Binder edits against an aromatic-ring-hydroxylating dioxygenase beta subunit

The target was the beta subunit of an aromatic-ring-hydroxylating dioxygenase from Pseudomonadota.

Target sequence: MIEFQTLALVDTLQAAYIRSLNSKDMKGWLACFAPGNGQYECRTSESDEQDLHLPLMLDDCYARLQDRVLFITEVWSGTYTDYATRHFVQRISAQRGADGLYQVTTNFMVAYTTARRQTEILVAGRYEDDIAVDKTAATFVRKRAILDTITTPRYLVYPI

Starting minibinder: SLEERFYRILREVEEKLRKNDPEAYARIKGNIDNAVQKMAKMDKKEKDKAIENMIKYLKKLAQ

Here is the predicted structure of the unmutated complex.
């Protein structure tokens, strides 16, 4: 049984994560990851069925997270116009693993609204996260965004 | 053209980085390749701006 305080820290972390993405705050996004140790992956659940094991995004070390932030701010900033995102999330389960990390599964749906005031679903899926929790804070050691679709309705610039 | 200039610079920077700092190159190559794939899906205005930004980014890498 996971303590209420631990779940509150987990939920606070996830709120900070989605707030950062929805405000396009890449420094805030990076701050959600364990310094020097965080990883991020985005892939589809269907990629394995098509004999392709290619994630959409793979940052298998902290330096790659930093490179992603720099790449988004240097290359993508100002090139697209566009659309607002809003993440809706619901934690499904949380459990403490043998390594002392908390394994948390969260459903997500991301709506996007275009400049023409059309709101649609950008993507839905689940997070499979490994979260380190101390007495005051939680950080992602690994965040895996697993999308339900083979493709998205438009190319992705930001992490999910 | 802007696109021809982009691919020339990309080849030059990738070659230099692969030779001088292969671990850094391996780390960032995925981002570069992904960006090129996304540019193929962009309209001309978005693509030209992305190319201009990418050229600046590549030049910083080569310094």

All structures and binding effects here came from computation, not measurement.

1. For A26->N + I32->L + A50->L, predicted binding improved greatly over the start. In binder helix 3, A50 had only grazed target V75, W76 and T79, whereas leucine packed against them. In helix 2, L32 settled against target F71, and N26 preserved a backbone hydrogen bond to target R64. Fuller hydrophobic packing probably helped, though no edit was tested alone. This design became the incumbent.

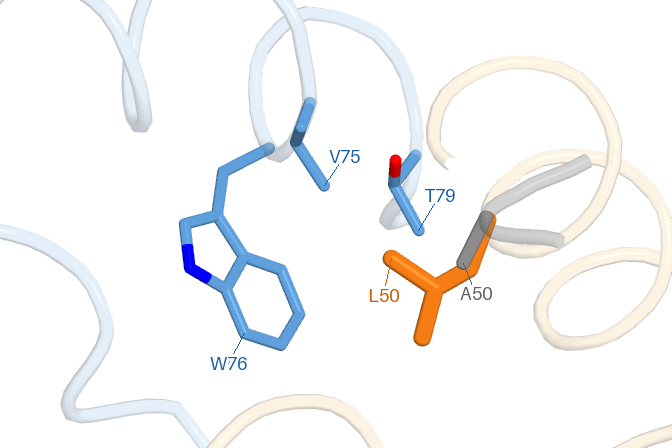
Binder A50->L beside target V75, W76 and T79, with the old side chain gray, the new one orange and target residues blue. In every panel, a dashed line is a polar contact in that particular model; only those that persist from model to model count as bonds in the text.

2. The N34->S + K38->D + Y57->E change hurt predicted binding badly. Binder Y57, in helix 3, had packed on target F71 and V75. Glutamate gave up F71 and brought a negative charge near target E74, a likely source of repulsion. In binder helix 2, D38 traded target W76 for Y155, while position 34 remained peripheral.

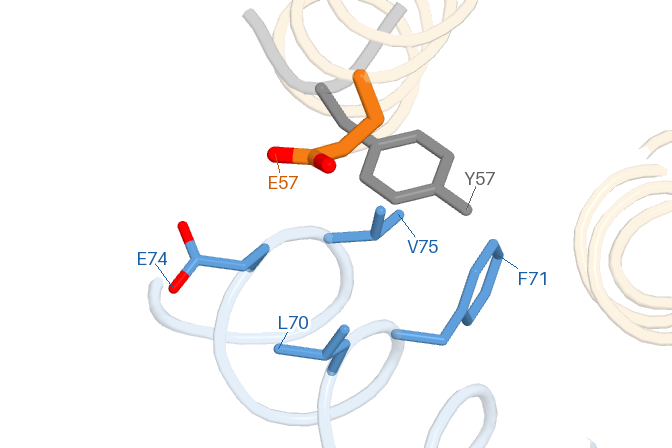
Binder Y57->E beside target L70, F71, E74 and V75.

3. The verdict on R27->E + L32->F + M54->F was much worse predicted binding. No reliable pose emerged, so the new contacts were unknown. Binder R27, in helix 2, had formed a salt bridge with target D67, which glutamate would tend to repel. The phenylalanines may also have been too bulky beside target F71.

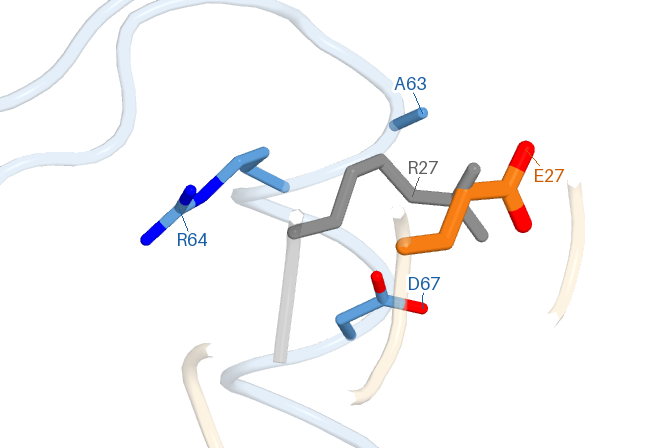
Binder R27->E beside target A63, R64 and D67.

4. Predicted affinity for the I28->V + K38->M variant went down. The shorter valine in binder helix 2 nearly lost isoleucine's contact with target D67, and binder M54 left target V75. Methionine kept target W76 and added Y155. Similar contacts were lost later without evident cost, so the cause remained unclear.

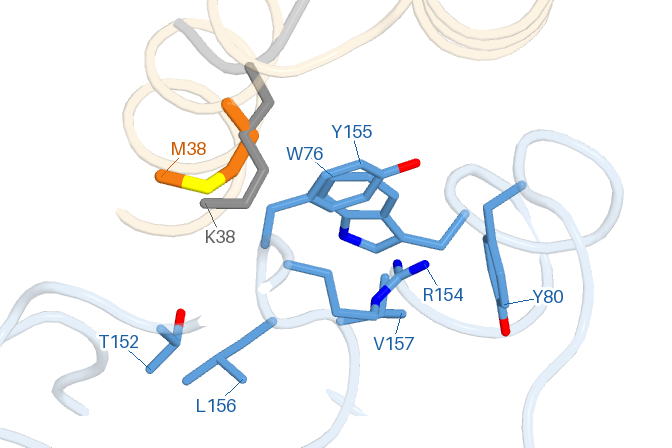
Binder K38->M near target W76 and Y155.

5. With N26->Y + R27->Y + N53->F applied, modelled binding was sharply reduced. The design could not be placed with confidence. Binder N53, in helix 3, had hydrogen-bonded to the backbone of target V75 and S77, which a phenylalanine side chain cannot do. Nor could tyrosine reproduce the salt bridge from binder R27 to target D67.

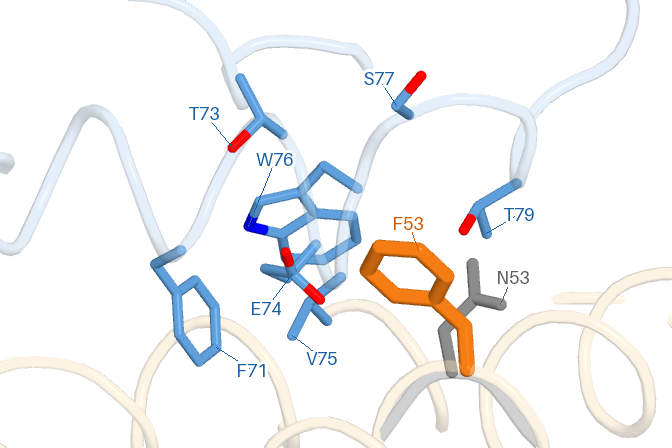
Binder N53->F near target V75, W76 and S77, with the variant laid onto the earlier design's pose.

6. The variant I28->S + M42->L + L50->K gave a large loss in predicted affinity. Again there was no dependable pose. Lysine would put a charge where binder L50 had covered target V75, W76 and T79, plausibly a costly burial. The effects of serine in binder helix 2 and leucine in the following loop could not be separated from it.

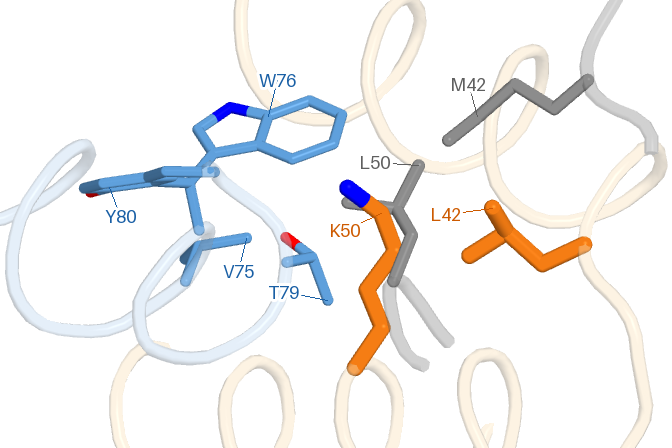
Binder L50->K and M42->L beside target V75, W76, T79 and Y80.

7. For R27->Y + K38->G, computed binding weakened greatly relative to the incumbent. Tyrosine lay against target R64 and D67 but supplied no salt bridge. Glycine gave up lysine's packing on target W76 and may have loosened binder helix 2, since it favors flexible backbones.

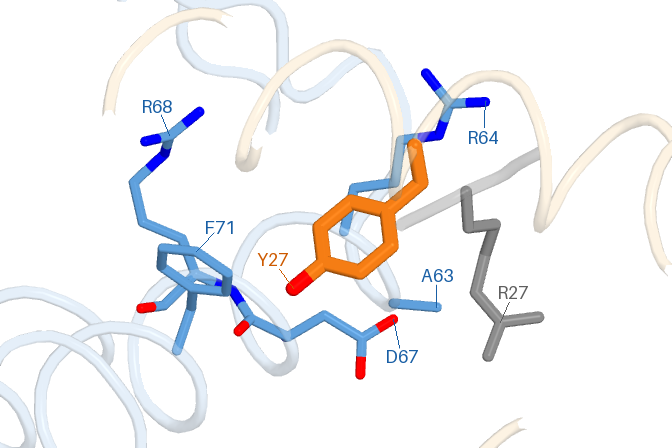
Binder R27->Y near target A63, R64 and D67.

8. The R27->K + N31->D change was predicted to hurt binding severely. Lysine retained the charge but lost arginine's packing on target A63 and R64 and its bridge to D67. Binder D31, in helix 2, stayed on target F71 and gained salt bridges to R64 and R68. These new ion pairs apparently did not repay the losses.

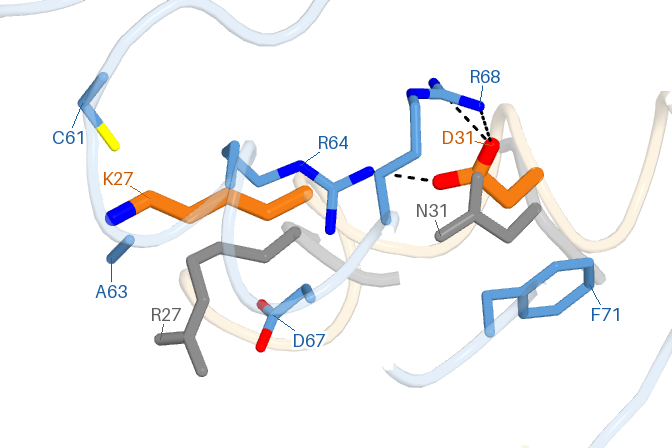
Binder N31->D and R27->K near target R64, D67, R68 and F71.

9. In short, N26->Q + N31->A likely meant worse binding. Glutamine lacked the backbone hydrogen bond from binder position 26 to target R64, while alanine still touched target F71. Binder I28 and M54 also lost packing, but the contacts offered no firm explanation.

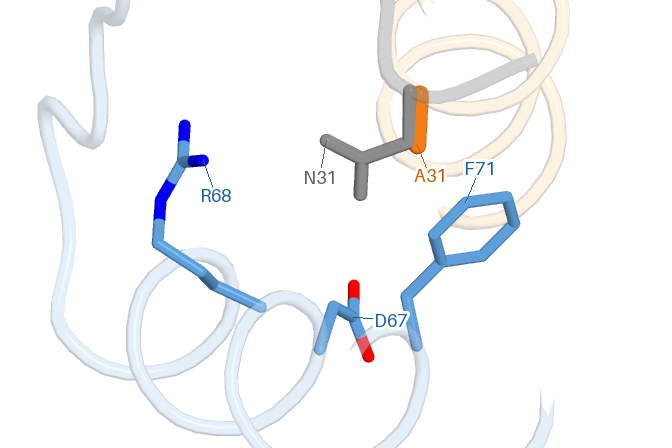
Binder N31->A beside target D67, R68 and F71.

10. Predicted affinity for the R27->V + E46->L variant fell steeply. Valine packed on target A63, R64 and D67 without the salt bridge, and new hydrogen bonds from binder N31 and Y57 to D67 did not appear to compensate. In binder helix 3, leucine at 46 touched target T79, whereas glutamate had rested on Y80.

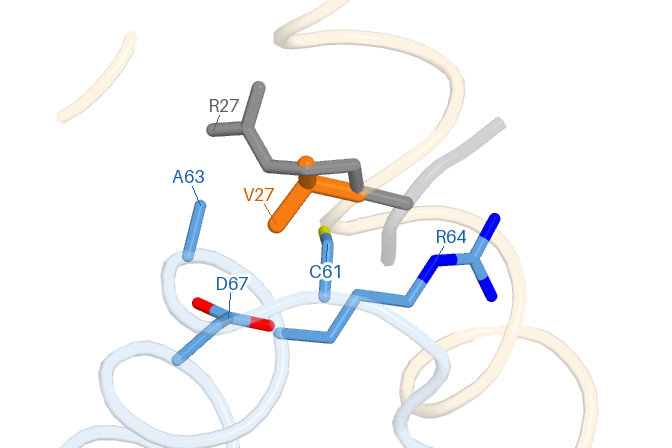
Binder R27->V near target A63, R64 and D67.

11. With L32->P + E46->A + K60->N applied, expected binding was greatly reduced. The pose shifted, and binder position 32 moved from target F71 to L58, perhaps because proline distorted helix 2. A46 no longer packed on target Y80, and N60 lost the salt bridge that binder K60 had made with target E74.

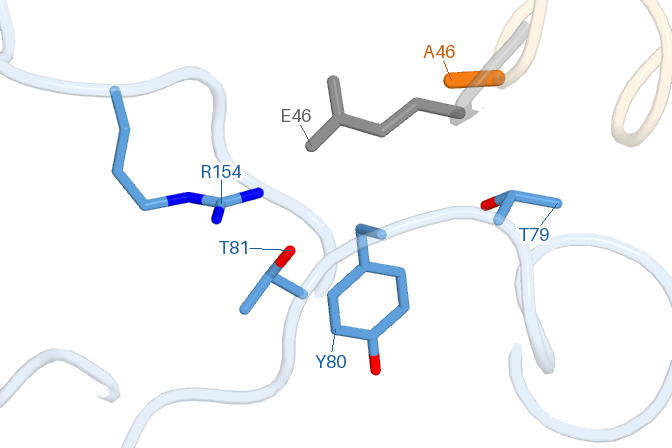
Binder E46->A near target T79, Y80 and T81.

12. The variant N31->L + N34->E gave a gain in predicted affinity. Both edits lay in binder helix 2. Leucine extended asparagine's contact with target F71 to D67 and R68. Glutamate, replacing a residue that scarcely reached target W76, packed on M57 and formed a salt bridge with R68. Broader packing and charge pairing plausibly acted together, although binder N26 lost its hydrogen bond. This design became the incumbent.

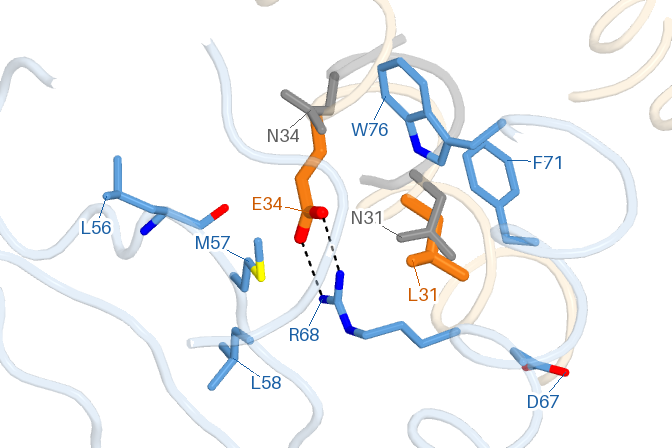
Binder N31->L and N34->E near target M57, D67, R68 and F71.

13. For E34->V + A35->D + K41->R, modelled binding weakened greatly. Valine surrendered the contacts with target M57 and R68. Aspartate placed a charge against target F71 and W76, aromatic surfaces probably better suited to alanine. At the end of binder helix 2, R41 kept target Y155 and added hydrogen bonds to T152, but any benefit was masked.

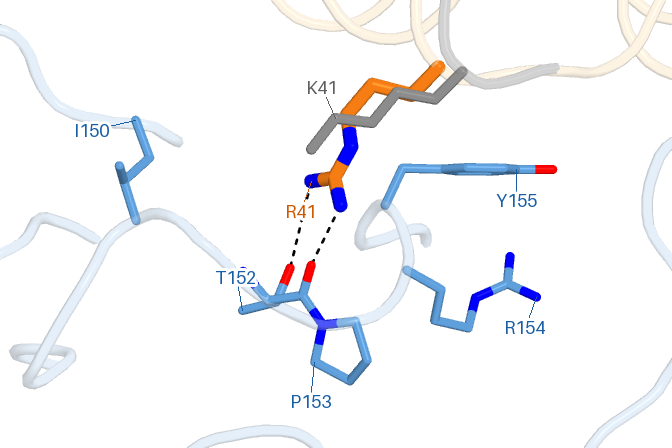
Binder K41->R near target T152, R154 and Y155.

14. The K38->A + D43->E + N53->K change helped predicted binding. Alanine still packed on target W76 and Y155, though it lost lysine's hydrogen bond to the L156 backbone. Binder K53 exchanged a hydrogen bond to the target V75 backbone for packing on T79, keeping its V75 packing and S77 bond. Binder E46 gained a hydrogen bond to target T81, while loop position 43 had no stable contact before or after. A closer fit along this target loop may have contributed. This design became the incumbent.

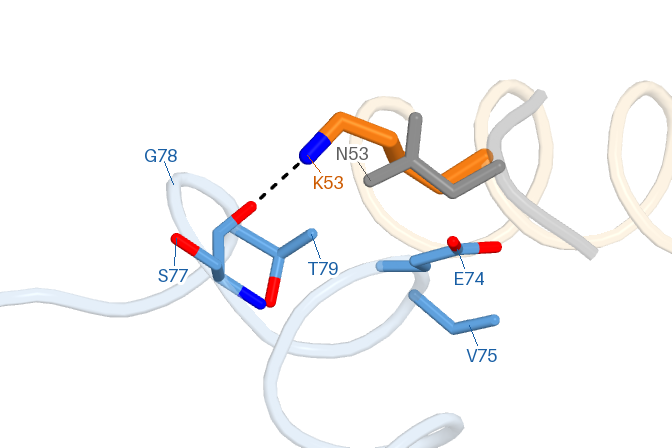
Binder N53->K near target V75, S77 and T79.

15. The summary for R27->A + E46->K + L50->F was likely worse binding. Alanine lost the salt bridge to target D67. Lysine still touched target Y80 but lacked glutamate's hydrogen bonds to T81 and Y155. Phenylalanine covered the same target residues as leucine, so the missing polar contacts seemed the likelier cause.

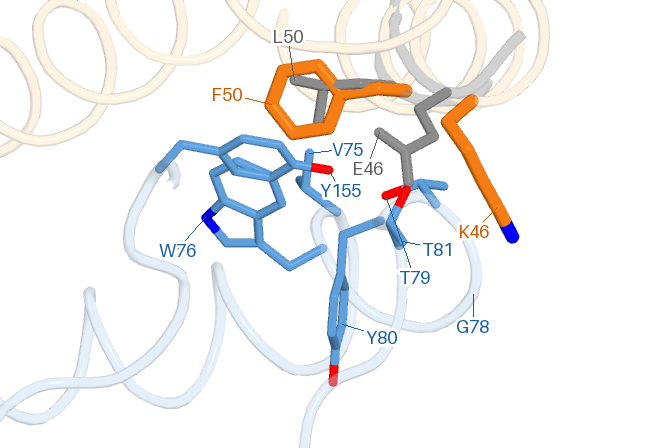
Binder E46->K and L50->F near target V75, W76, T79, Y80, T81 and Y155.

16. Predicted affinity for the E34->P + L50->F + Y57->W variant dropped sharply. Proline abandoned target M57 and R68 and may have bent binder helix 2. The larger rings at binder positions 50 and 57 kept their predecessors' partners without reaching new ones.

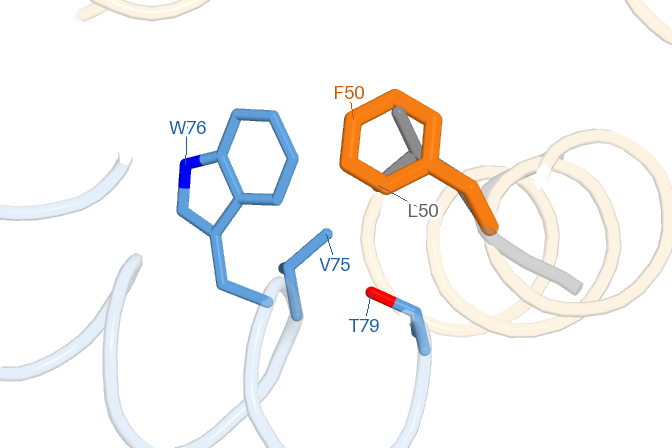
Binder L50->F beside target V75, W76 and T79.

The best design was the fourteenth, carrying A26->N + N31->L + I32->L + N34->E + K38->A + D43->E + A50->L + N53->K. Its predicted binding was far better than the start's, and its interface was modelled with confidence.

Final minibinder: SLEERFYRILREVEEKLRKNDPEAYNRIKGLLDEAVQAMAKMEKKEKDKLIEKMIKYLKKLAQ

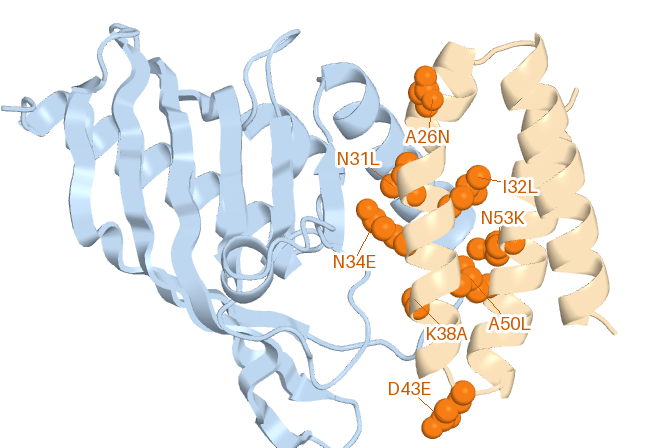
The whole final complex, with the target pale blue, the binder pale orange and side chains differing from the start as orange spheres.

The predictions favored a hydrophobic center over target F71, V75 and W76, supplied by leucines at binder positions 31 and 50, alanines at 35 and 38, methionines at 42 and 54, and tyrosine at 57. Around it they favored specific polar partners: binder R27 for target D67, E34 for target R68, E46 for target T81 and Y155, and K53 for the target S77 backbone.

They disfavored designs that replaced binder R27, even with lysine, put a charge at 35 or 50, or set an acid near target E74. Proline or glycine in binder helix 2 and larger rings at 32, 50, 54 or 57 also accompanied predicted losses. Because edits always came in groups, each of these preferences remained an inference.